# A helical minibinder against a Halococcus phage repressor protein

The starting design was an 88-residue minibinder that lay against a phage repressor protein from Halococcus, making contact through its first, third and fourth helices and nearby loops. The structures and binding outcomes described here all came from computation, and none was measured.

Target sequence: MDYPILQFLADLDGYWIKPASMCLNLPYGRQAVASHCATLAEHGLVERHTDVAAYRIVEKGRAYLQNELSVEDLRETSDENDKDEDEDGDESG

Starting binder sequence: SRYMRLKRRLMELQIELRGKGEQVMREVVALLRRRGTPSARRVLRIADHLKRKGKLTPGIFNVIVIEYLDDEEDIEAVVKLLEKIKAQ

In silico complex, binder last:
């Protein structure tokens, strides 16, 4: 997960931004930014515009940033199955 | 198209003038206020919103301009202003 791109989109507070424009502020090439944005969208952390290749932060992405900064995967103590599976897993994208 | 050439030139100038970001932001804001078009006003409203949230930087402002200033004459006016700043 490319945290700088997700944080940049969060700073833009939900305005639509194209990868080419993000390169004005990020030390990455346009193609790398576009690839990372597509991956973030696949995971439901950002939204891709229906008509153009533009992206914006969504609430799940904001929550992810908060949780990644403070939440650890300390739950490795859970068994390999049943205990975590009662929830059907998170349908996150 | 002329619109796309102007947008490309604008982005080039924004990159070249990264070291003068505060000056660029001040002068572009002043220009957009003077022009008062719907496109210019939208950019300024977004900038004000981000400023109130403590997120507005010259870099963020440049992104808002390139993404949301969509009036060809406004884009040309900004390009000419940045050319002047570059020539200093």
């Amino acid at each position: 997960m490319d945290y700088p791109i997700l944080q940049f989109l969060a700073d833009l507070d939900g305005y639509w931004i194209k990868p080419a424009s993000m390169c004005l502020n990020l030390p990455y090439g346009r193609q790398a930014v576009a690839s990372h944005c597509a991956t973030l969208a696949e995971h439901g952390l950002v939204e891709r515009h229906t008509d153009v290749a533009a992206y914006r932060i969504v609430e799940k992405g904001r929550a992810y940033l908060q949780n990644e900064l403070s939440v650890e995967d300390l739950r490795e103590t859970s068994d390999e199955n049943d205990k975590d599976e009662d929830e059907d897993g998170d349908e996150s994208g | 198209s002329r619109y796309m050439r102007l947008k490309r030139r604008l982005m080039e100038l924004q990159i070249e003038l990264r070291g003068k970001g505060e000056q660029v932001m001040r002068e572009v804001v002043a220009l957009l206020r003077r022009r008062g078009t719907p496109s210019a006003r939208r950019v300024l409203r977004i900038a004000d919103h981000l400023k109130r949230k403590g997120k507005l930087t010259p870099g963020i402002f440049n992104v808002i301009v390139i993404e949301y200033l969509d009036d060809e004459e406004d884009i040309e006016a900004v390009v000419k202003l940045l050319e002047k700043i570059k020539a200093q």

The binder's fourth helix covered a hydrophobic patch formed by target Phe8, Leu12, Ile17 and Leu24, and its first helix met Leu24 from another side. The third helix rested against target Tyr15, while binder Lys53 and Lys55 formed salt bridges with target Asp13 and Asp11, respectively. Each candidate was made from the baseline, meaning the best design up to that point, and compared with it.

## The fourth helix along target Trp16 to Leu24

The first candidate, H49R+E67R, was a much poorer predicted binder than the starting design. Binder His49 had hydrogen-bonded to target Asp13 and leaned on Tyr15. Binder Glu67, in the fourth helix, had lain against target Ile17, Lys18 and Ser21, with hydrogen bonds to Ser21 and the Lys18 backbone. The variant could not be placed reliably on the target. Arginine is long, positive and unable to accept a backbone NH hydrogen bond through its side chain, so it may have suited position 67 badly, but either swap could have caused the loss.

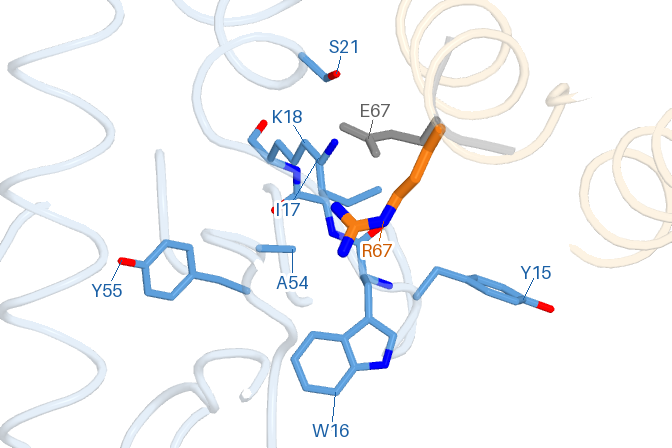
E67R laid onto the earlier design's pose near target Trp16, Ile17, Lys18 and Ser21, with the old side chain gray, the new one orange and target residues blue. These views use one predicted model apiece and draw its polar contacts as dashes; the text goes by what most predictions agree on, which may be fewer bonds.

With E67N, computed binding stayed about level. The shorter, neutral asparagine kept the hydrogen bonds to target Ser21 and the Lys18 backbone and added one to the Trp16 backbone, while binder Ile66 came to touch Ser21. A negative charge was evidently dispensable here, provided the side chain could still pair with the target's polar groups. The baseline kept Glu67.

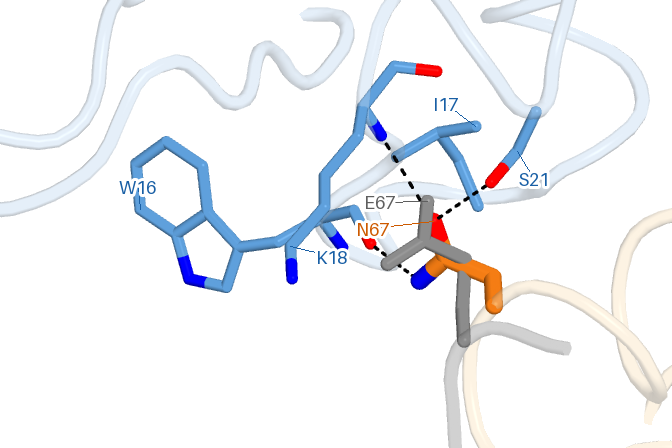
E67N beside target Trp16, Ile17, Lys18 and Ser21.

E67Y was predicted to weaken binding severely, and no dependable binding arrangement emerged. Tyrosine can form hydrogen bonds, but its hydroxyl sits at the far end of a rigid ring. It probably could not reach the groups that glutamate and asparagine had engaged without crowding the target.

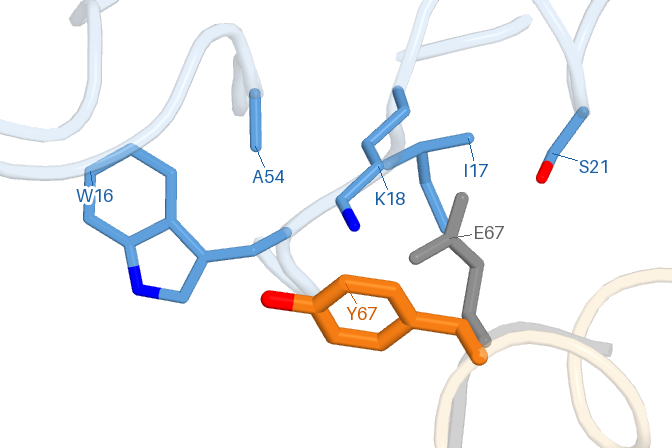
E67Y laid onto the earlier design's pose, with target Trp16, Ile17, Lys18, Ser21 and Ala54.

One position along, Y68R sent computed binding far down. Binder Tyr68 had rested against target Tyr15 and hydrogen-bonded to the Trp16 backbone, and with arginine the complex became uncertain. A flexible, charged side chain was presumably a poor substitute for a ring that supplied both a flat surface and a well-placed hydroxyl.

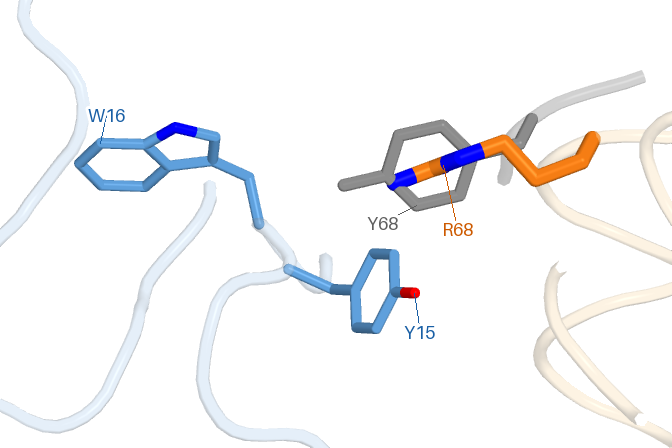
Y68R near target Tyr15 and Trp16.

R18E+E67P was predicted to impair binding, and it too lacked a trustworthy placement. Binder Arg18, in the loop after the first helix, had hydrogen-bonded to the backbone of target Leu24, a donor role that glutamate cannot normally fill. Proline at 67 offered no polar side chain and could have distorted the helix. Their separate effects were unknown.

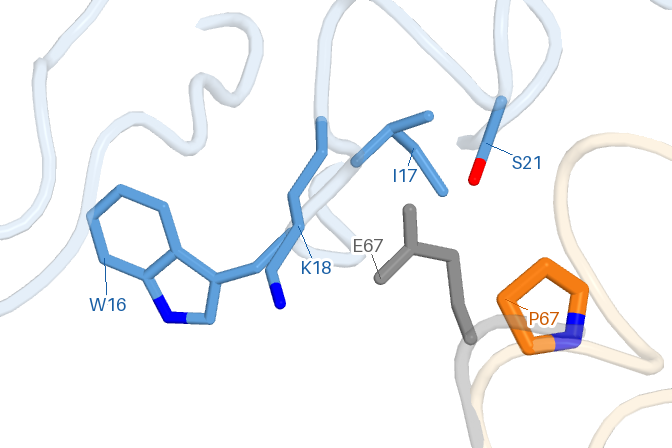
E67P laid onto the earlier design's pose beside target Trp16, Ile17, Lys18 and Ser21.

I66F made a much better predicted binder and became the baseline. Binder Ile66 had touched only target Leu24, whereas phenylalanine spanned Leu24 and Ser21, and binder Val63 gained contact with target Asn25. The broader ring likely covered more of this target helix while preserving the hydrophobic contact with the leucine.

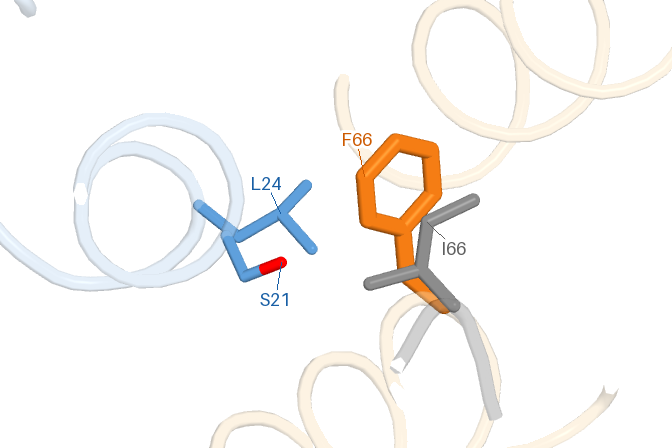
I66F against target Ser21 and Leu24.

## The third helix at target Asp13

Computed binding dropped steeply with K53H. Binder Lys53, in the third helix, had formed a salt bridge with target Asp13, and the histidine variant found no convincing position on the target. Histidine is shorter and mostly uncharged at neutral pH, so it probably lacked both the reach and the charge for that pairing.

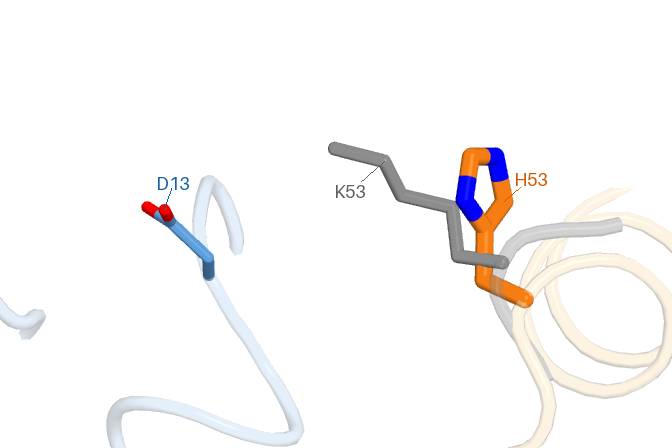
K53H near target Asp13.

K53P was also a far poorer predicted binder, again with no reliable complex. Proline removed the positive charge and may have disturbed the helix as well. The simplest reading of both swaps was that the salt bridge to target Asp13 mattered.

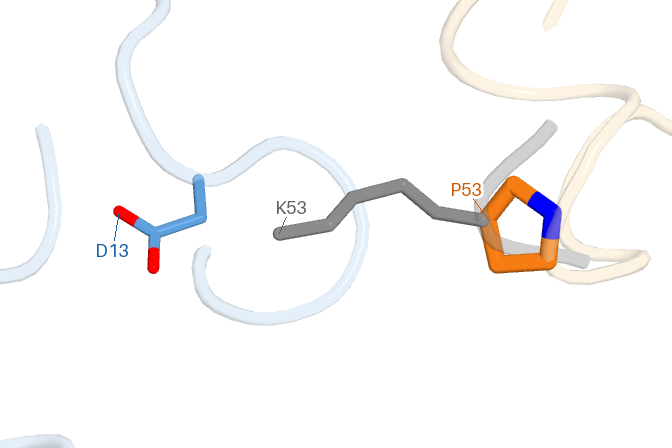
K53P near target Asp13.

## Around target Leu12, Tyr15 and Asn25

For A30K+G59S, computed binding went up, and both swaps entered the baseline. Position 30, in the binder's second helix, had no steady target contact before or after. Binder Gly59, in the fourth helix, had made a backbone hydrogen bond to target Asn25, which serine only grazed.

Elsewhere, binder Lys55 gained a salt bridge to target Asp13, while binder Leu50, Ile60 and Val63 lost contact with target Leu12, Phe8 and Asn25, respectively. These mixed changes did not clearly explain the gain, and neither swap could be credited alone.

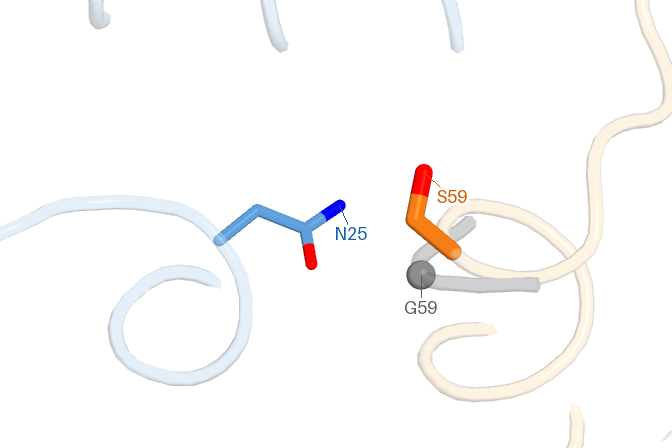
G59S beside target Asn25.

L50Y+I60V was predicted to impair binding greatly. Binder Leu50, in the third helix, had lain against target Tyr15, and binder Ile60, in the fourth, against target Leu12. The variant's placement was uncertain. Tyrosine may have crowded one site, or valine may have underfilled the other, but the pair could not show which.

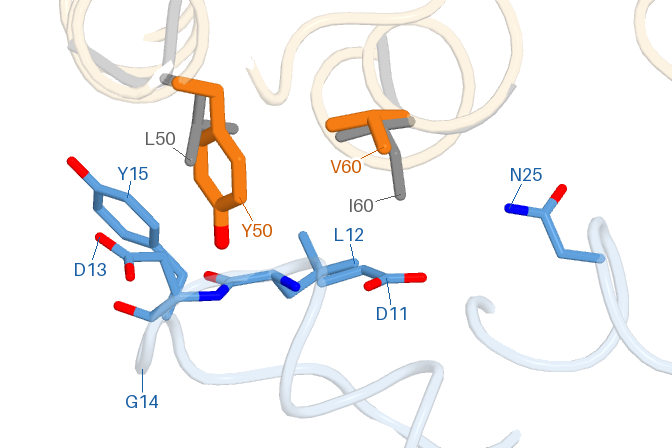
L50Y+I60V laid onto the earlier design's pose, with target residues including Asp11, Leu12, Asp13, Tyr15 and Asn25.

L50Q+S59A likewise brought a large fall in computed binding, with no well-defined complex. Glutamine put a polar amide where binder Leu50 had met the ring of target Tyr15, and alanine removed the hydroxyl from a serine that had barely reached target Asn25.

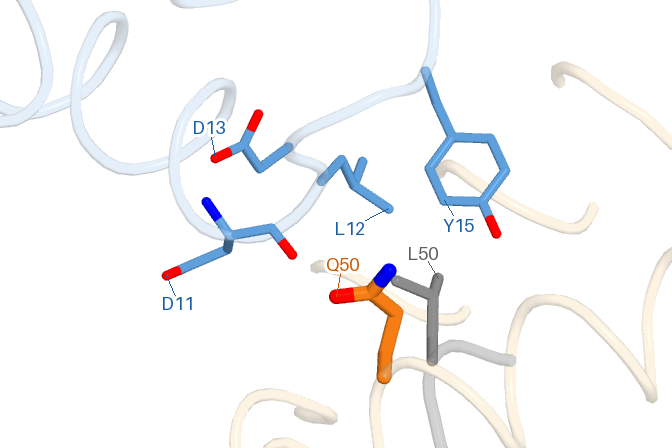
L50Q from the paired swap, near target Asp11, Leu12, Asp13 and Tyr15.

On its own, L50Q was predicted to weaken binding sharply and again left the binder without a reliable placement. It was therefore sufficient for a large loss without S59A. An amide is costly to bury without hydrogen-bond partners, which suggested that the surface beside target Tyr15 called for a nonpolar side chain.

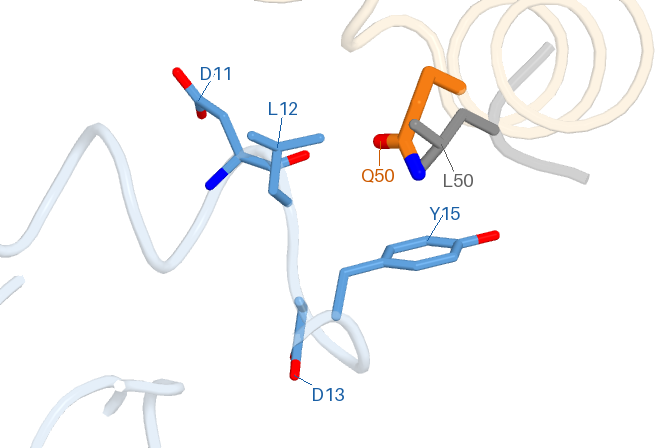
L50Q alone, near target Asp11, Leu12, Asp13 and Tyr15.

I60P gave a much poorer predicted binder, whose position on the target was unresolved. Proline probably could not reproduce isoleucine's hydrophobic fit against target Leu12, and it may also have altered the backbone of the fourth helix.

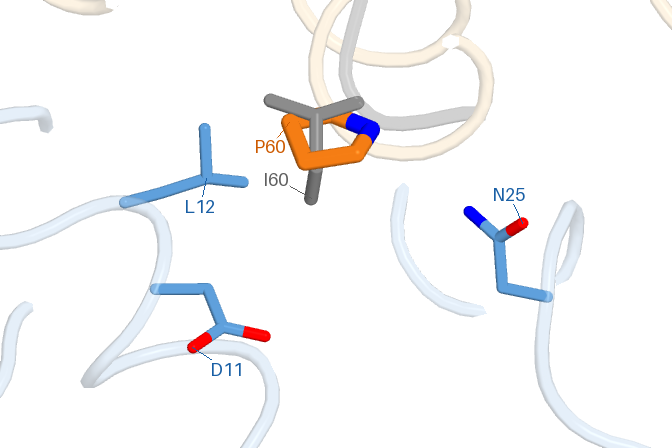
I60P near target Asp11, Leu12 and Asn25.

I60K also drove computed binding far down. Here the contacts could be followed: lysine left target Leu12, touched Phe8 and formed a salt bridge with Asp11. Binder Lys55 also paired with Asp11, binder Leu50 shifted from target Tyr15 to Leu12, and binder Lys53 lost its bridge to Asp13. The new salt bridges apparently did not repay the lost hydrophobic fit and the rearrangement around it.

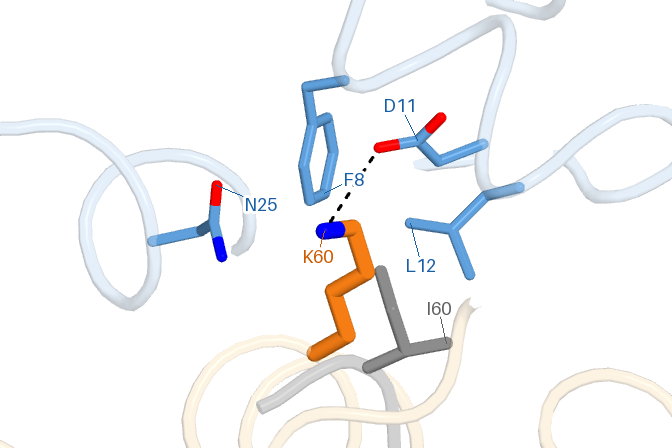
I60K among target Phe8, Asp11, Leu12 and Asn25.

## The target backbone at Trp16 and Lys18

E67N, now made on the baseline carrying A30K, G59S and I66F, was predicted to improve binding and was carried forward. As before, asparagine kept the hydrogen bonds to target Ser21 and the Lys18 backbone and added one to the Trp16 backbone. This time, binder Phe66 also reached target Ala20.

The shorter side chain may have let the neighboring ring settle more fully against the target, although the baselines differed at positions 30 and 59 too. A swap that had made no clear difference in one background was thus favored in another.

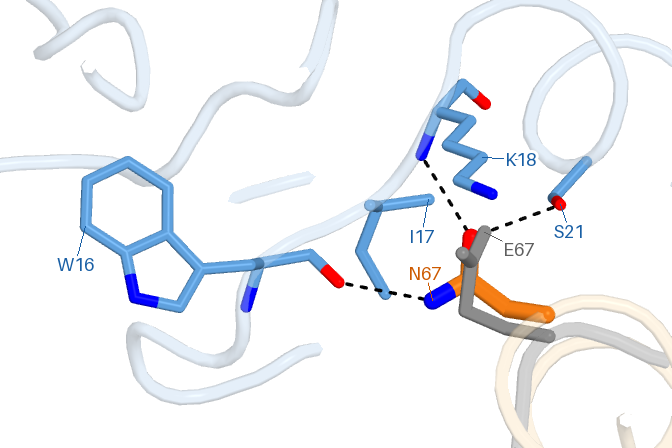
E67N on the updated baseline, beside target Trp16, Ile17, Lys18 and Ser21.

## The interface edges at target Asp13 and Leu24

With K55Q, computed binding went down. Binder Lys55, in the loop between the third and fourth helices, had formed a salt bridge with target Asp13 and a hydrogen bond to the Ala10 backbone. Glutamine merely brushed target Asp11. Binder Lys53 also lost its bridge to Asp13, and binder His49 its hydrogen bond to target Tyr15, so the charge at 55 seemed to help hold this whole edge in place.

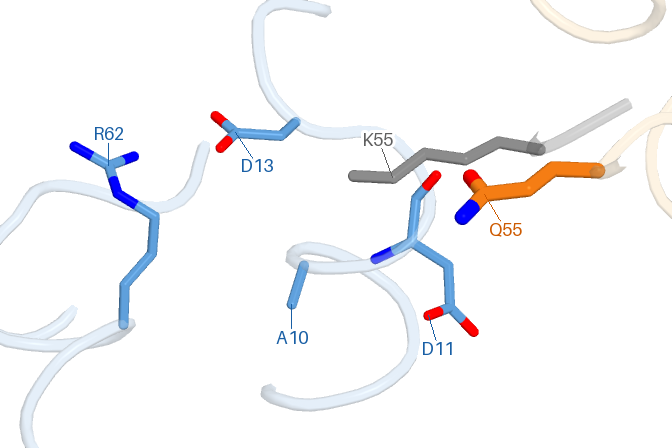
K55Q near target Ala10, Asp11, Asp13 and Arg62.

M11K+E22S left computed binding essentially unchanged, and neither swap was kept. Like the methionine before it, Lys11 in the binder's first helix lay against target Leu24, probably through its hydrocarbon stem, and it added a hydrogen bond to the target Ala20 backbone. Position 22, in the binder's second helix, had no steady target contact with either residue. The extra hydrogen bond brought no clear benefit in this pairing.

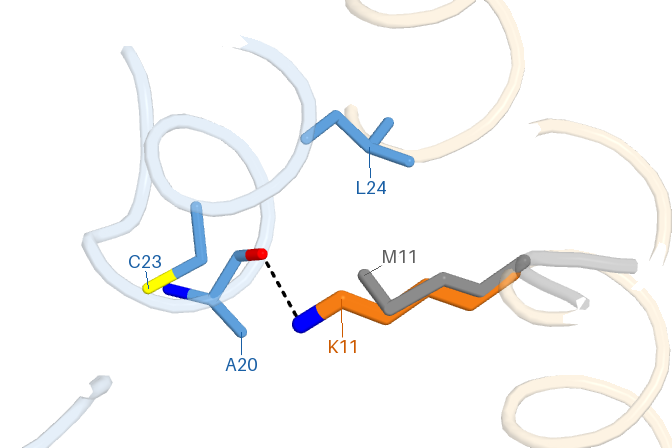
M11K near target Ala20, Cys23 and Leu24.

## The whole interface

The best design carried A30K+G59S+I66F+E67N. It was a far better predicted binder than the starting design, and its interface was modelled with confidence.

Final binder sequence: SRYMRLKRRLMELQIELRGKGEQVMREVVKLLRRRGTPSARRVLRIADHLKRKGKLTPSIFNVIVFNYLDDEEDIEAVVKLLEKIKAQ

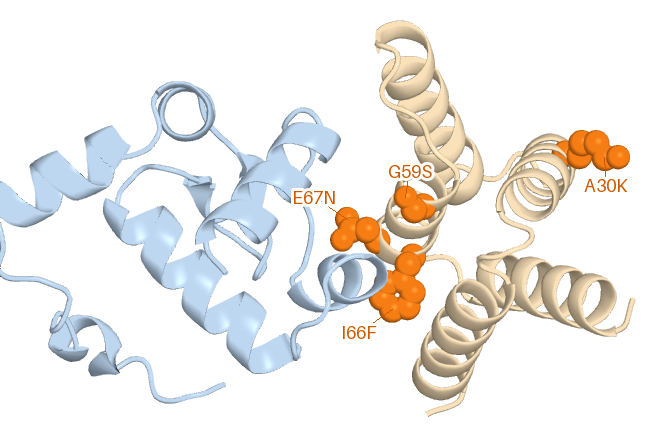
The whole final complex, with the target pale blue, the binder pale orange and the side chains that differ from the start shown as orange spheres.

The predictions favored hydrophobic cover across the middle of the site: leucine at binder position 50 against target Tyr15, isoleucine at 60 against Leu12, and phenylalanine at 66 over Ala20, Ser21 and Leu24. Binder Val63 and Ile64 completed that surface, though neither was varied. Lys30 and Ser59 were favored only as a pair, with no steady target contact in the final model.

Around this center, the predictions favored a compact polar side chain at binder position 67, ideally asparagine, to engage target Ser21 and the backbone of Trp16 and Lys18. They also favored tyrosine at 68 beside target Tyr15, and lysines at both 53 and 55 facing target Asp13. The changes to avoid, on these predictions, were a bulky residue at 67, arginine at 68, polar or charged residues at 50 and 60, proline at the helical contact positions tried, and loss of either positive charge beside target Asp13.